# Designing a minibinder against a DUF7079 family protein

A helical tryptophan, offering both a broad aromatic ring and a backbone that can hydrogen bond, is the most distinctive residue of this site. The target is a DUF7079 family protein from Xanthomonadales, and the binder has 64 residues. All structures and outcomes here come from computation, and none from experiment.

Target sequence: MDARARMDLWEAFSDFFLDTELDEITFQHAARVVRRSGATRDEAEGVLWNEVFPVLYWNPQSVAGEWAGRPREWLVAHIRPSEGPARKVGPAWIVQEVEGCWEKVLEHLGSHA

Starting binder: VRIREDGDELTVTVPPAVLMDDEEFRPLMAEVAAVLRRARGAGRRPRPRTRFPLLLRAIRRLQQ

Modelled complex:
Amino acid sequence: MDARARMDLWEAFSDFFLDTELDEITFQHAARVVRRSGATRDEAEGVLWNEVFPVLYWNPQSVAGEWAGRPREWLVAHIRPSEGPARKVGPAWIVQEVEGCWEKVLEHLGSHA
Amino acid sequence: VRIREDGDELTVTVPPAVLMDDEEFRPLMAEVAAVLRRARGAGRRPRPRTRFPLLLRAIRRLQQ
Repeated sequence: MDARARMDLWEAFSDFFLDTELDEITFQHAARVVRRSGATRDEAEGVLWNEVFPVLYWNPQSVAGEWAGRPREWLVAHIRPSEGPARKVGPAWIVQEVEGCWEKVLEHLGSHA
Repeated sequence: VRIREDGDELTVTVPPAVLMDDEEFRPLMAEVAAVLRRARGAGRRPRPRTRFPLLLRAIRRLQQ
């Protein structure tokens, strides 16, 4: 997966961490980005859990009213590539919230594409 | 101390340690649910406010 495709995934997945109500457009968009990236489901899940999640779920004290989303430049500056299977490291309630988002993306990707 | 209803807003302020510990998180959400039930019984649906985006979404699900 090239660097631009990875950054597109970071941006799409960052929407799961907004403080607004998420809708099907959010998950449809994320699914389109996954398909366009050429990533397998496992690779995209790894990007979500190993790269986006650690940066966006945990840093409540550094977010000073930036809850409406992060610009792409911020994501590129703070997120780092991390290969390997998905590693879900965090409080169970937060992991559950983000798992719900990922399940909705999978629904839009189809059962066995 | 961590949950304040003021007008039509519900402010939830928590130290990060509560968010990191599921055992402390459970009673927080039980208290939030109780506040939301009382508001609903009074014909109100307060707007939740917190610094933690995922917590905001969890609270909004309690209002569904």

That tryptophan is target W93, initially touched by binder L19, D22, F25, L54 and L55. Binder helix 1 rests on target W58, while helix 3 follows the target loop from L18 to L22. Each mutant is made from, and compared with, the best design so far.

## The surroundings of target W93 and the binder loop

The first mutant is F25->L/F52->L/R61->P, and predicted binding is reduced. Beforehand, binder F25 in helix 2 lies against target W93, loop residue F52 has no consistent partner, and R61 forms a salt bridge with target E97. The mutant cannot be placed reliably. Proline removes a charge and may distort helix 3, but its effect cannot be separated from the loss of the rings.

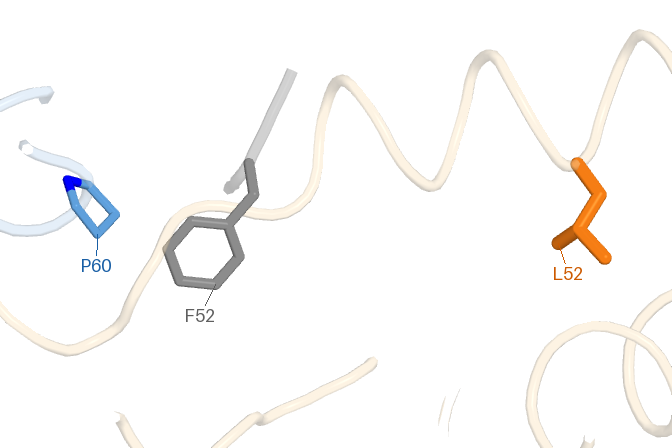
Binder F52->L is overlaid on the earlier pose near target P60, with the old side chain gray, the new one orange and the target residue blue. Only one of the repeated predictions is pictured each time, with dashes for its possible hydrogen bonds; some don't hold up in repeat predictions, and the text doesn't count them.

R51->E, in the loop before helix 3, is computed to be favorable and is kept. The arginine hydrogen bonds to the backbone of target P60 and V63, whereas glutamate only grazes target N59 and Q61. These contacts do not explain the gain.

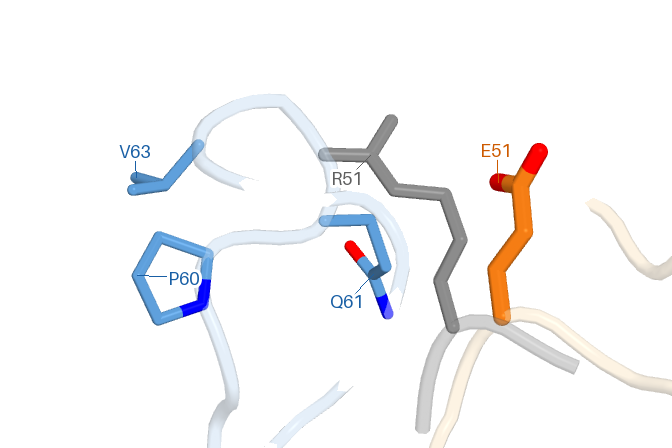
Binder R51->E is shown with target P60, Q61 and V63.

With F25->Y/L55->F/A58->M, predicted binding is improved, and all three carry forward. Binder Y25 keeps a ring against target W93, which position 55 still only brushes. In helix 3, A58 scarcely reaches target E97, but M58 lies against both W93 and E97. Binder R57 also gains a salt bridge to E97, while L19 loses contact with target W58. Methionine plausibly fills space beside the tryptophan, though it is not tested alone.

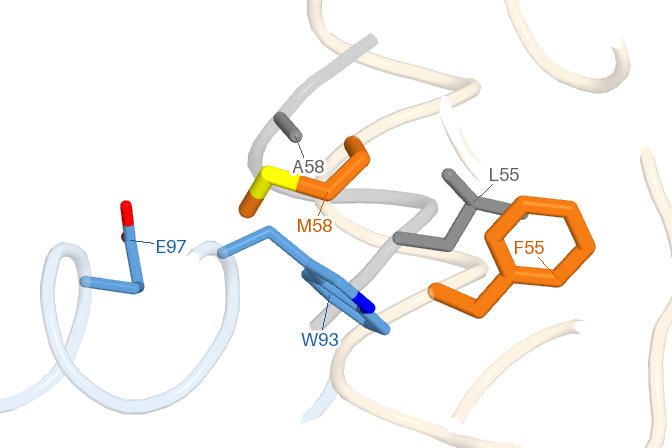
Binder A58->M and L55->F appear beside target W93 and E97.

## Helix 3 and the target's acidic loop

L56->Q/R57->E is predicted to impair binding severely. Binder L56 rests on target D19. R57 hydrogen bonds to the backbone of target F16, L18 and T20, touches D19 and L22, and pairs with E97. No dependable pose emerges for the mutant. Glutamate cannot donate those hydrogen bonds and brings negative charge to an acidic surface, a likely cause.

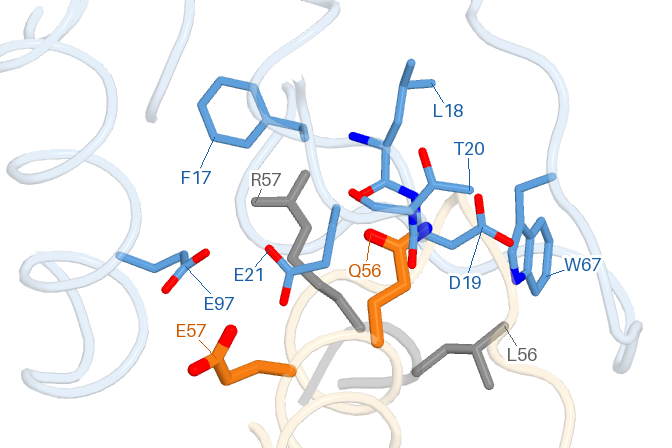
Binder R57->E and L56->Q are overlaid on the earlier pose near target F17 through E21, W67 and E97.

For P16->I/P53->H/R57->S, predicted binding is greatly reduced. Binder P16 had contacted target W58, and P53 had fitted against target D19, N59 and W67; where the new side chains sit is uncertain. Serine is probably too short to bridge the loop and E97 as binder R57 does, although either proline may also matter.

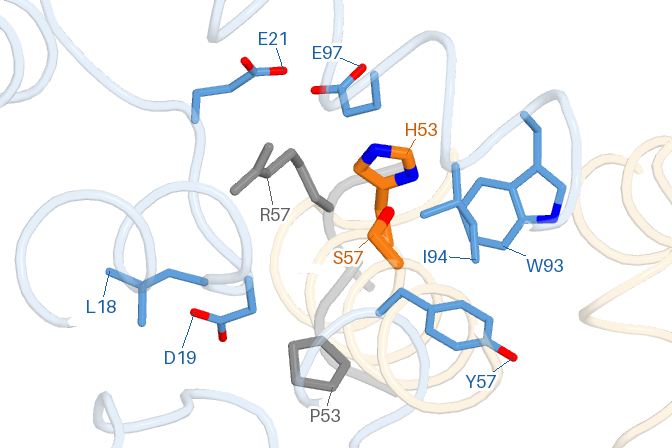
Binder R57->S and P53->H are laid onto the earlier pose, with target L18, D19, E21, W93 and E97 among the residues drawn.

F52->Y/R60->G is predicted to improve binding, and both replacements stay. Binder F52 by now touches target W58 and P60, and tyrosine retains the W58 contact. Glycine gives up R60's hydrogen bond and salt bridge to target D19, so these are evidently dispensable here. Binder L19 regains target W58 and R57 reaches target E21, which suggests a small resettling of the interface.

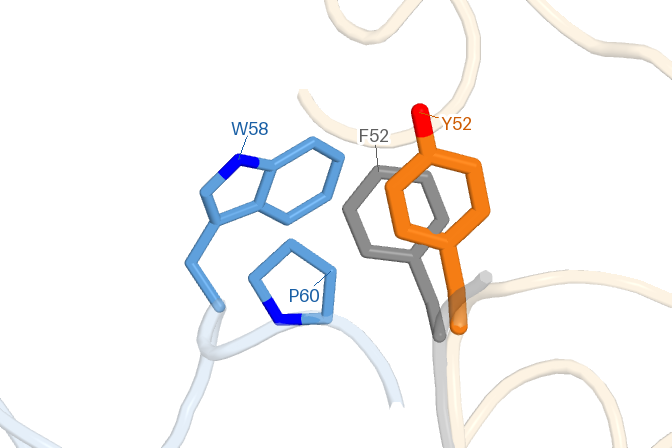
Binder F52->Y is shown with target W58 and P60.

## Helices 2 and 3 and the neighboring loop

Y25->R/E51->D is computed to be strongly unfavorable. In the best design so far, binder Y25 leans on target W93, and E51 makes a backbone-to-backbone hydrogen bond with target Q61. The mutant has no trustworthy placement. Aspartate could in principle keep a backbone bond, so the lost ring is the likelier culprit.

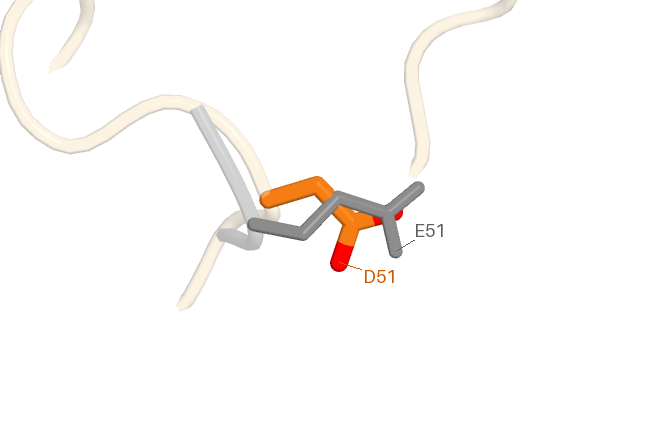
Binder E51->D is overlaid on the earlier pose, with no target residue close enough to draw.

D22->Y/P53->R sharply reduces predicted binding. Binder D22, in helix 2, hydrogen bonds to the backbone of target A92 and W93, while P53 sits against target D19 and W67. The new contacts cannot be assigned. A small carboxylate suits the exposed backbone amides at the start of a helix, a role tyrosine would probably fill poorly, and arginine may crowd the proline's site.

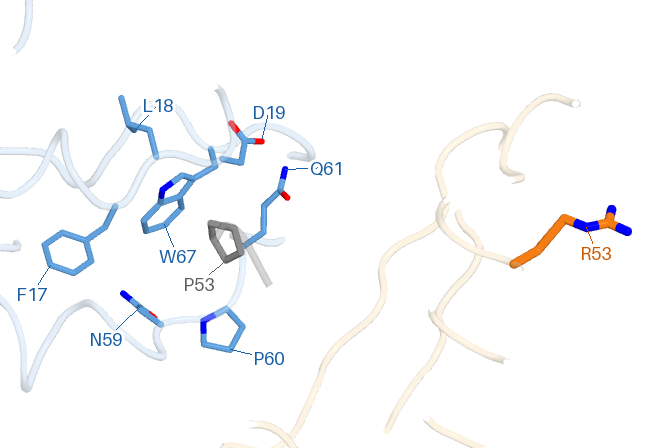
Binder P53->R is laid onto the earlier pose among target F17, L18, D19, N59, P60, Q61 and W67.

Next comes M20->G/R57->W/M58->K, with a large predicted impairment of binding. Binder M20 had covered target Y57, W58 and P91, and M58 had covered W93 and E97. The mutant settles into no convincing complex. Glycine removes hydrophobic surface, lysine puts a charge beside the target ring, and tryptophan cannot reproduce R57's polar network, so any of them could contribute.

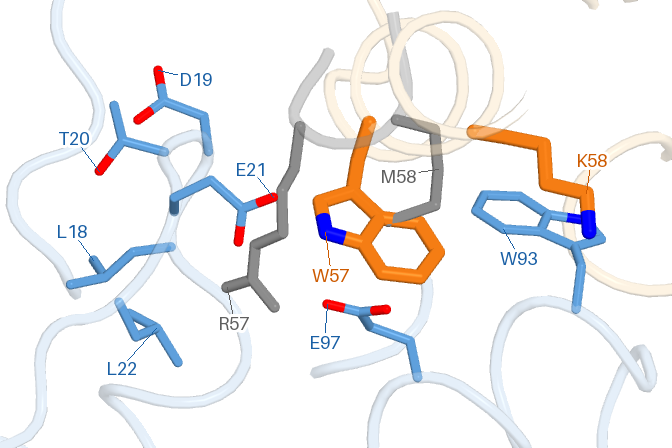
Binder R57->W and M58->K are overlaid on the earlier pose near target L18 through L22, W93 and E97.

Under P53->Y/R57->Q/Q64->R, predicted binding is much reduced. Binder Q64, at the chain's end, only skims target E21, whereas P53 and R57 are closely engaged with the acidic loop. The mutant's pose is unresolved. Glutamine can donate hydrogen bonds but lacks arginine's reach and charge, and tyrosine may be too bulky at position 53.

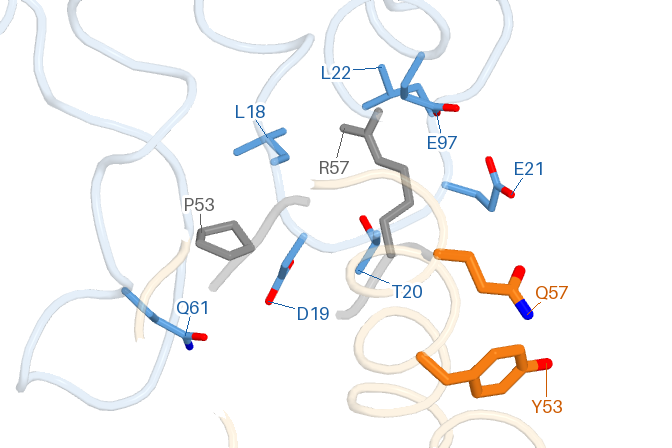
Binder R57->Q and P53->Y are laid onto the earlier pose beside target L18 through L22, Q61 and E97.

E23->A/T50->A is computed to be favorable and becomes the best design so far. Binder position 23, in helix 2, has no lasting target contact before or after. Loop position 50 goes from none to a faint touch on target W67. The contacts offer little explanation, though alanine might help the binder's own conformation.

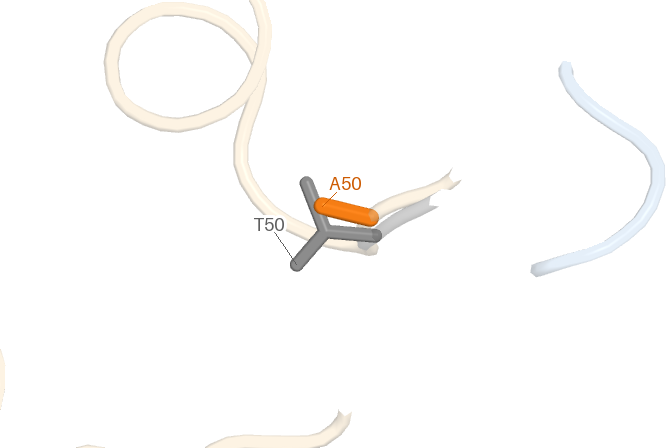
Binder T50->A is shown, with no target residue near enough to draw.

L54->A/F55->M, in helix 3, is predicted to impair binding greatly. Binder L54 nestles against target F17 and W93, while F55 makes only glancing contact with W93. No reliable pose is available, but alanine would plausibly leave a hydrophobic gap between the target's rings.

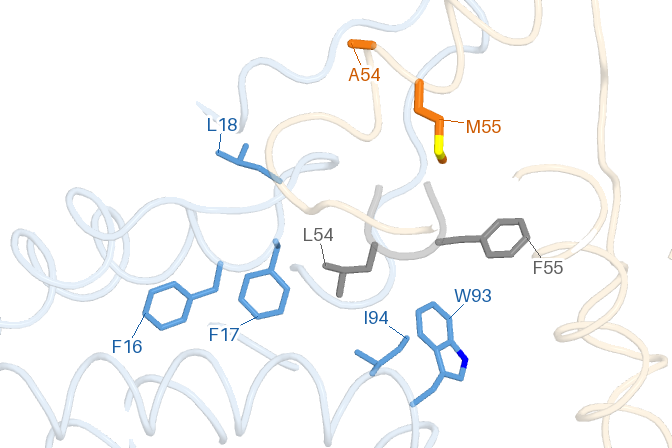
Binder L54->A and F55->M are overlaid on the earlier pose near target F16, F17, L18, W93 and I94.

## Helix 1 and target W58

E9->T/V14->A/M20->E leaves predicted binding essentially unchanged and is not adopted. Binder positions 9, in a strand, and 14, in a loop, have no steady target partners either way. E20 keeps methionine's contacts with target W58 and P91, drops Y57 and adds a hydrogen bond to W58. That bond may offset losses elsewhere, where binder L19 stops packing against target W93 and D22 lets go of A92.

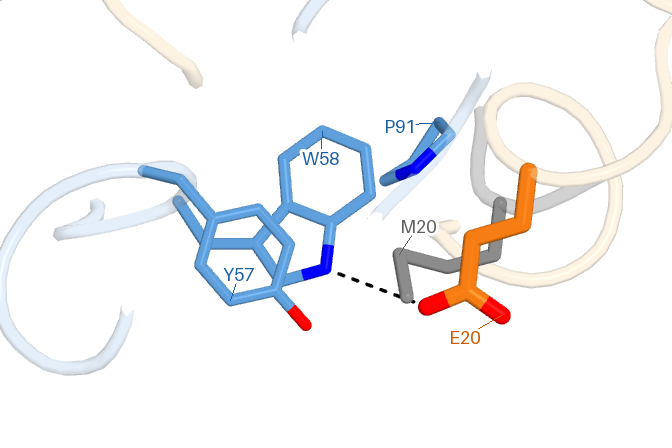
Binder M20->E is shown with target Y57, W58 and P91.

V14->A/P16->Q/M20->E is computed to be roughly neutral, so the best design so far stands. Binder A14 stays out of contact, Q16 adds a hydrogen bond to the contact proline made with target W58, and E20 rests on W58 and P91. Target W93 loses its packing with binder L19 and its hydrogen bond with D22, possibly another even trade.

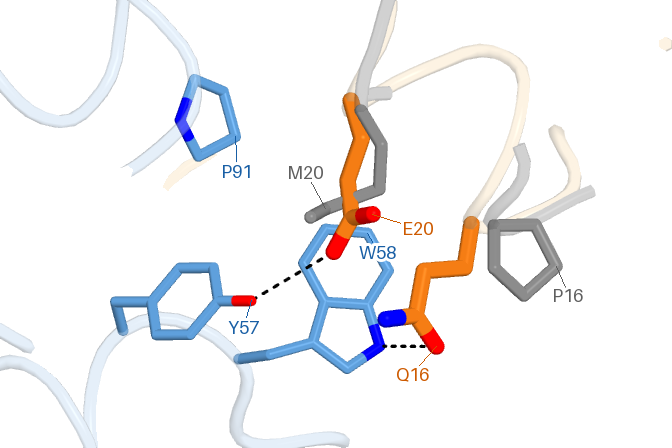
Binder M20->E and P16->Q appear with target Y57, W58 and P91.

With P16->Q/A17->S/M20->E, predicted binding is about the same, and nothing carries forward. Binder Q16 and E20 contact the target as in the previous mutant, and position 17 remains uninvolved. Binder D22 loses its hydrogen bonds to target A92 and W93, so those bonds alone may not explain the earlier result with tyrosine there.

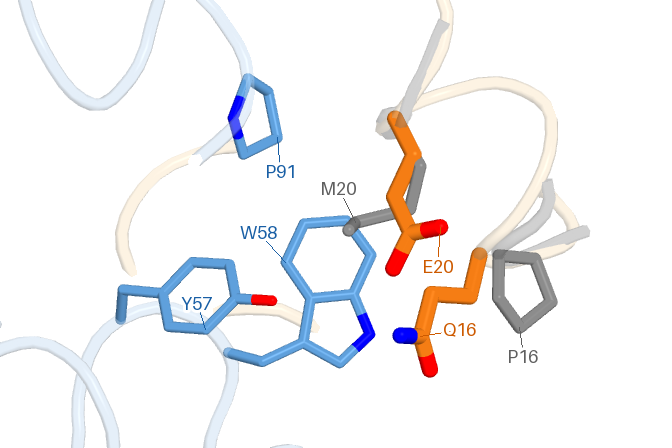
Binder M20->E and P16->Q are drawn beside target Y57, W58 and P91.

## The patch between target F17 and W93

Y25->Q/R49->P/L54->Q is computed to be highly unfavorable. Binder Y25 and L54 had both pressed against target W93, with L54 also on F17, while R49 lightly touched target A64. The mutant cannot be positioned with confidence. Polar amides probably suit this aromatic patch poorly, and proline may disturb binder strand 3.

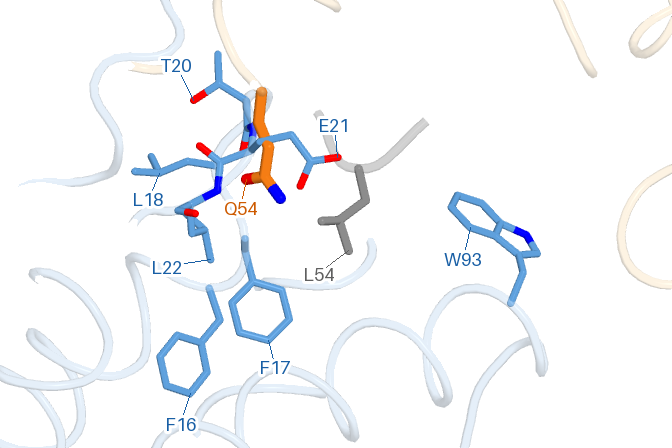
Binder L54->Q is laid onto the earlier pose, with target F16, F17, L18 and W93 among the residues drawn.

For L54->F/R61->N, predicted binding is greatly reduced. Binder F54 keeps leucine's contacts with target F17 and W93 and extends to I94, E97 and V98, while binder P53 picks up target N59. However, N61 hardly reaches target E21 and E97, which both formed salt bridges with R61. Binder R57 also loses its hydrogen bond to target T20 and its contact with E21. The lost charge, displacement by the larger ring, or both could outweigh the added packing.

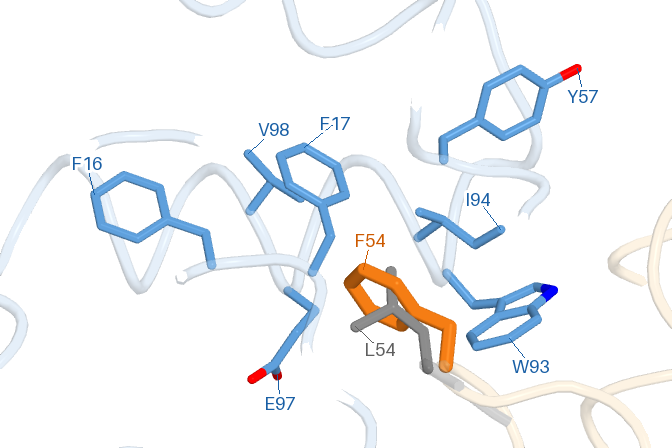
Binder L54->F is shown among target F16, F17, Y57, W93, I94, E97 and V98.

## The whole interface

The best design overall carries E23->A/F25->Y/T50->A/R51->E/F52->Y/L55->F/A58->M/R60->G. Its predicted binding is greatly improved over the start, and its interface is modelled with confidence.

Final binder: VRIREDGDELTVTVPPAVLMDDAEYRPLMAEVAAVLRRARGAGRRPRPRAEYPLFLRMIGRLQQ

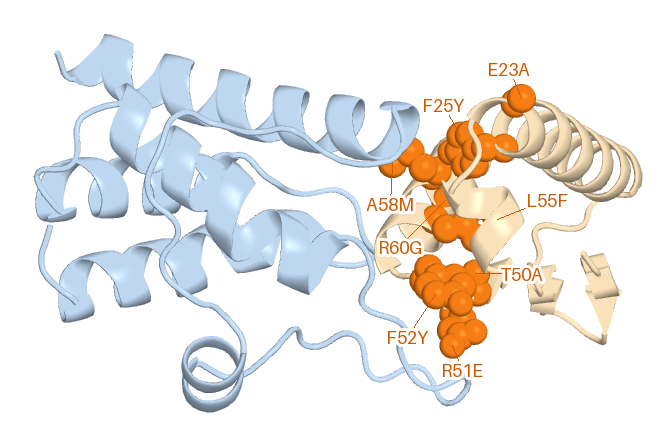
The final complex is shown with the target pale blue, the binder pale orange and the side chains that differ from the start as orange spheres.

The predictions favor hydrophobic cover for target W93: binder L19, an aromatic ring at 25, leucine at 54 and methionine at 58, with D22 meeting the nearby target backbone. Along the acidic loop and target E97, they favor compact P53, L56 and arginines at 57 and 61. Target W58 takes an aromatic residue at binder position 52 and tolerates glutamine at 16 and glutamate at 20. At position 51, glutamate is preferred to arginine.

They argue against replacing either of the arginines at 57 and 61, enlarging P53, removing the ring at 25, or making position 54 smaller, larger or polar. Each of these warnings rests on mutants with several replacements, so the blame on any one position remains an inference.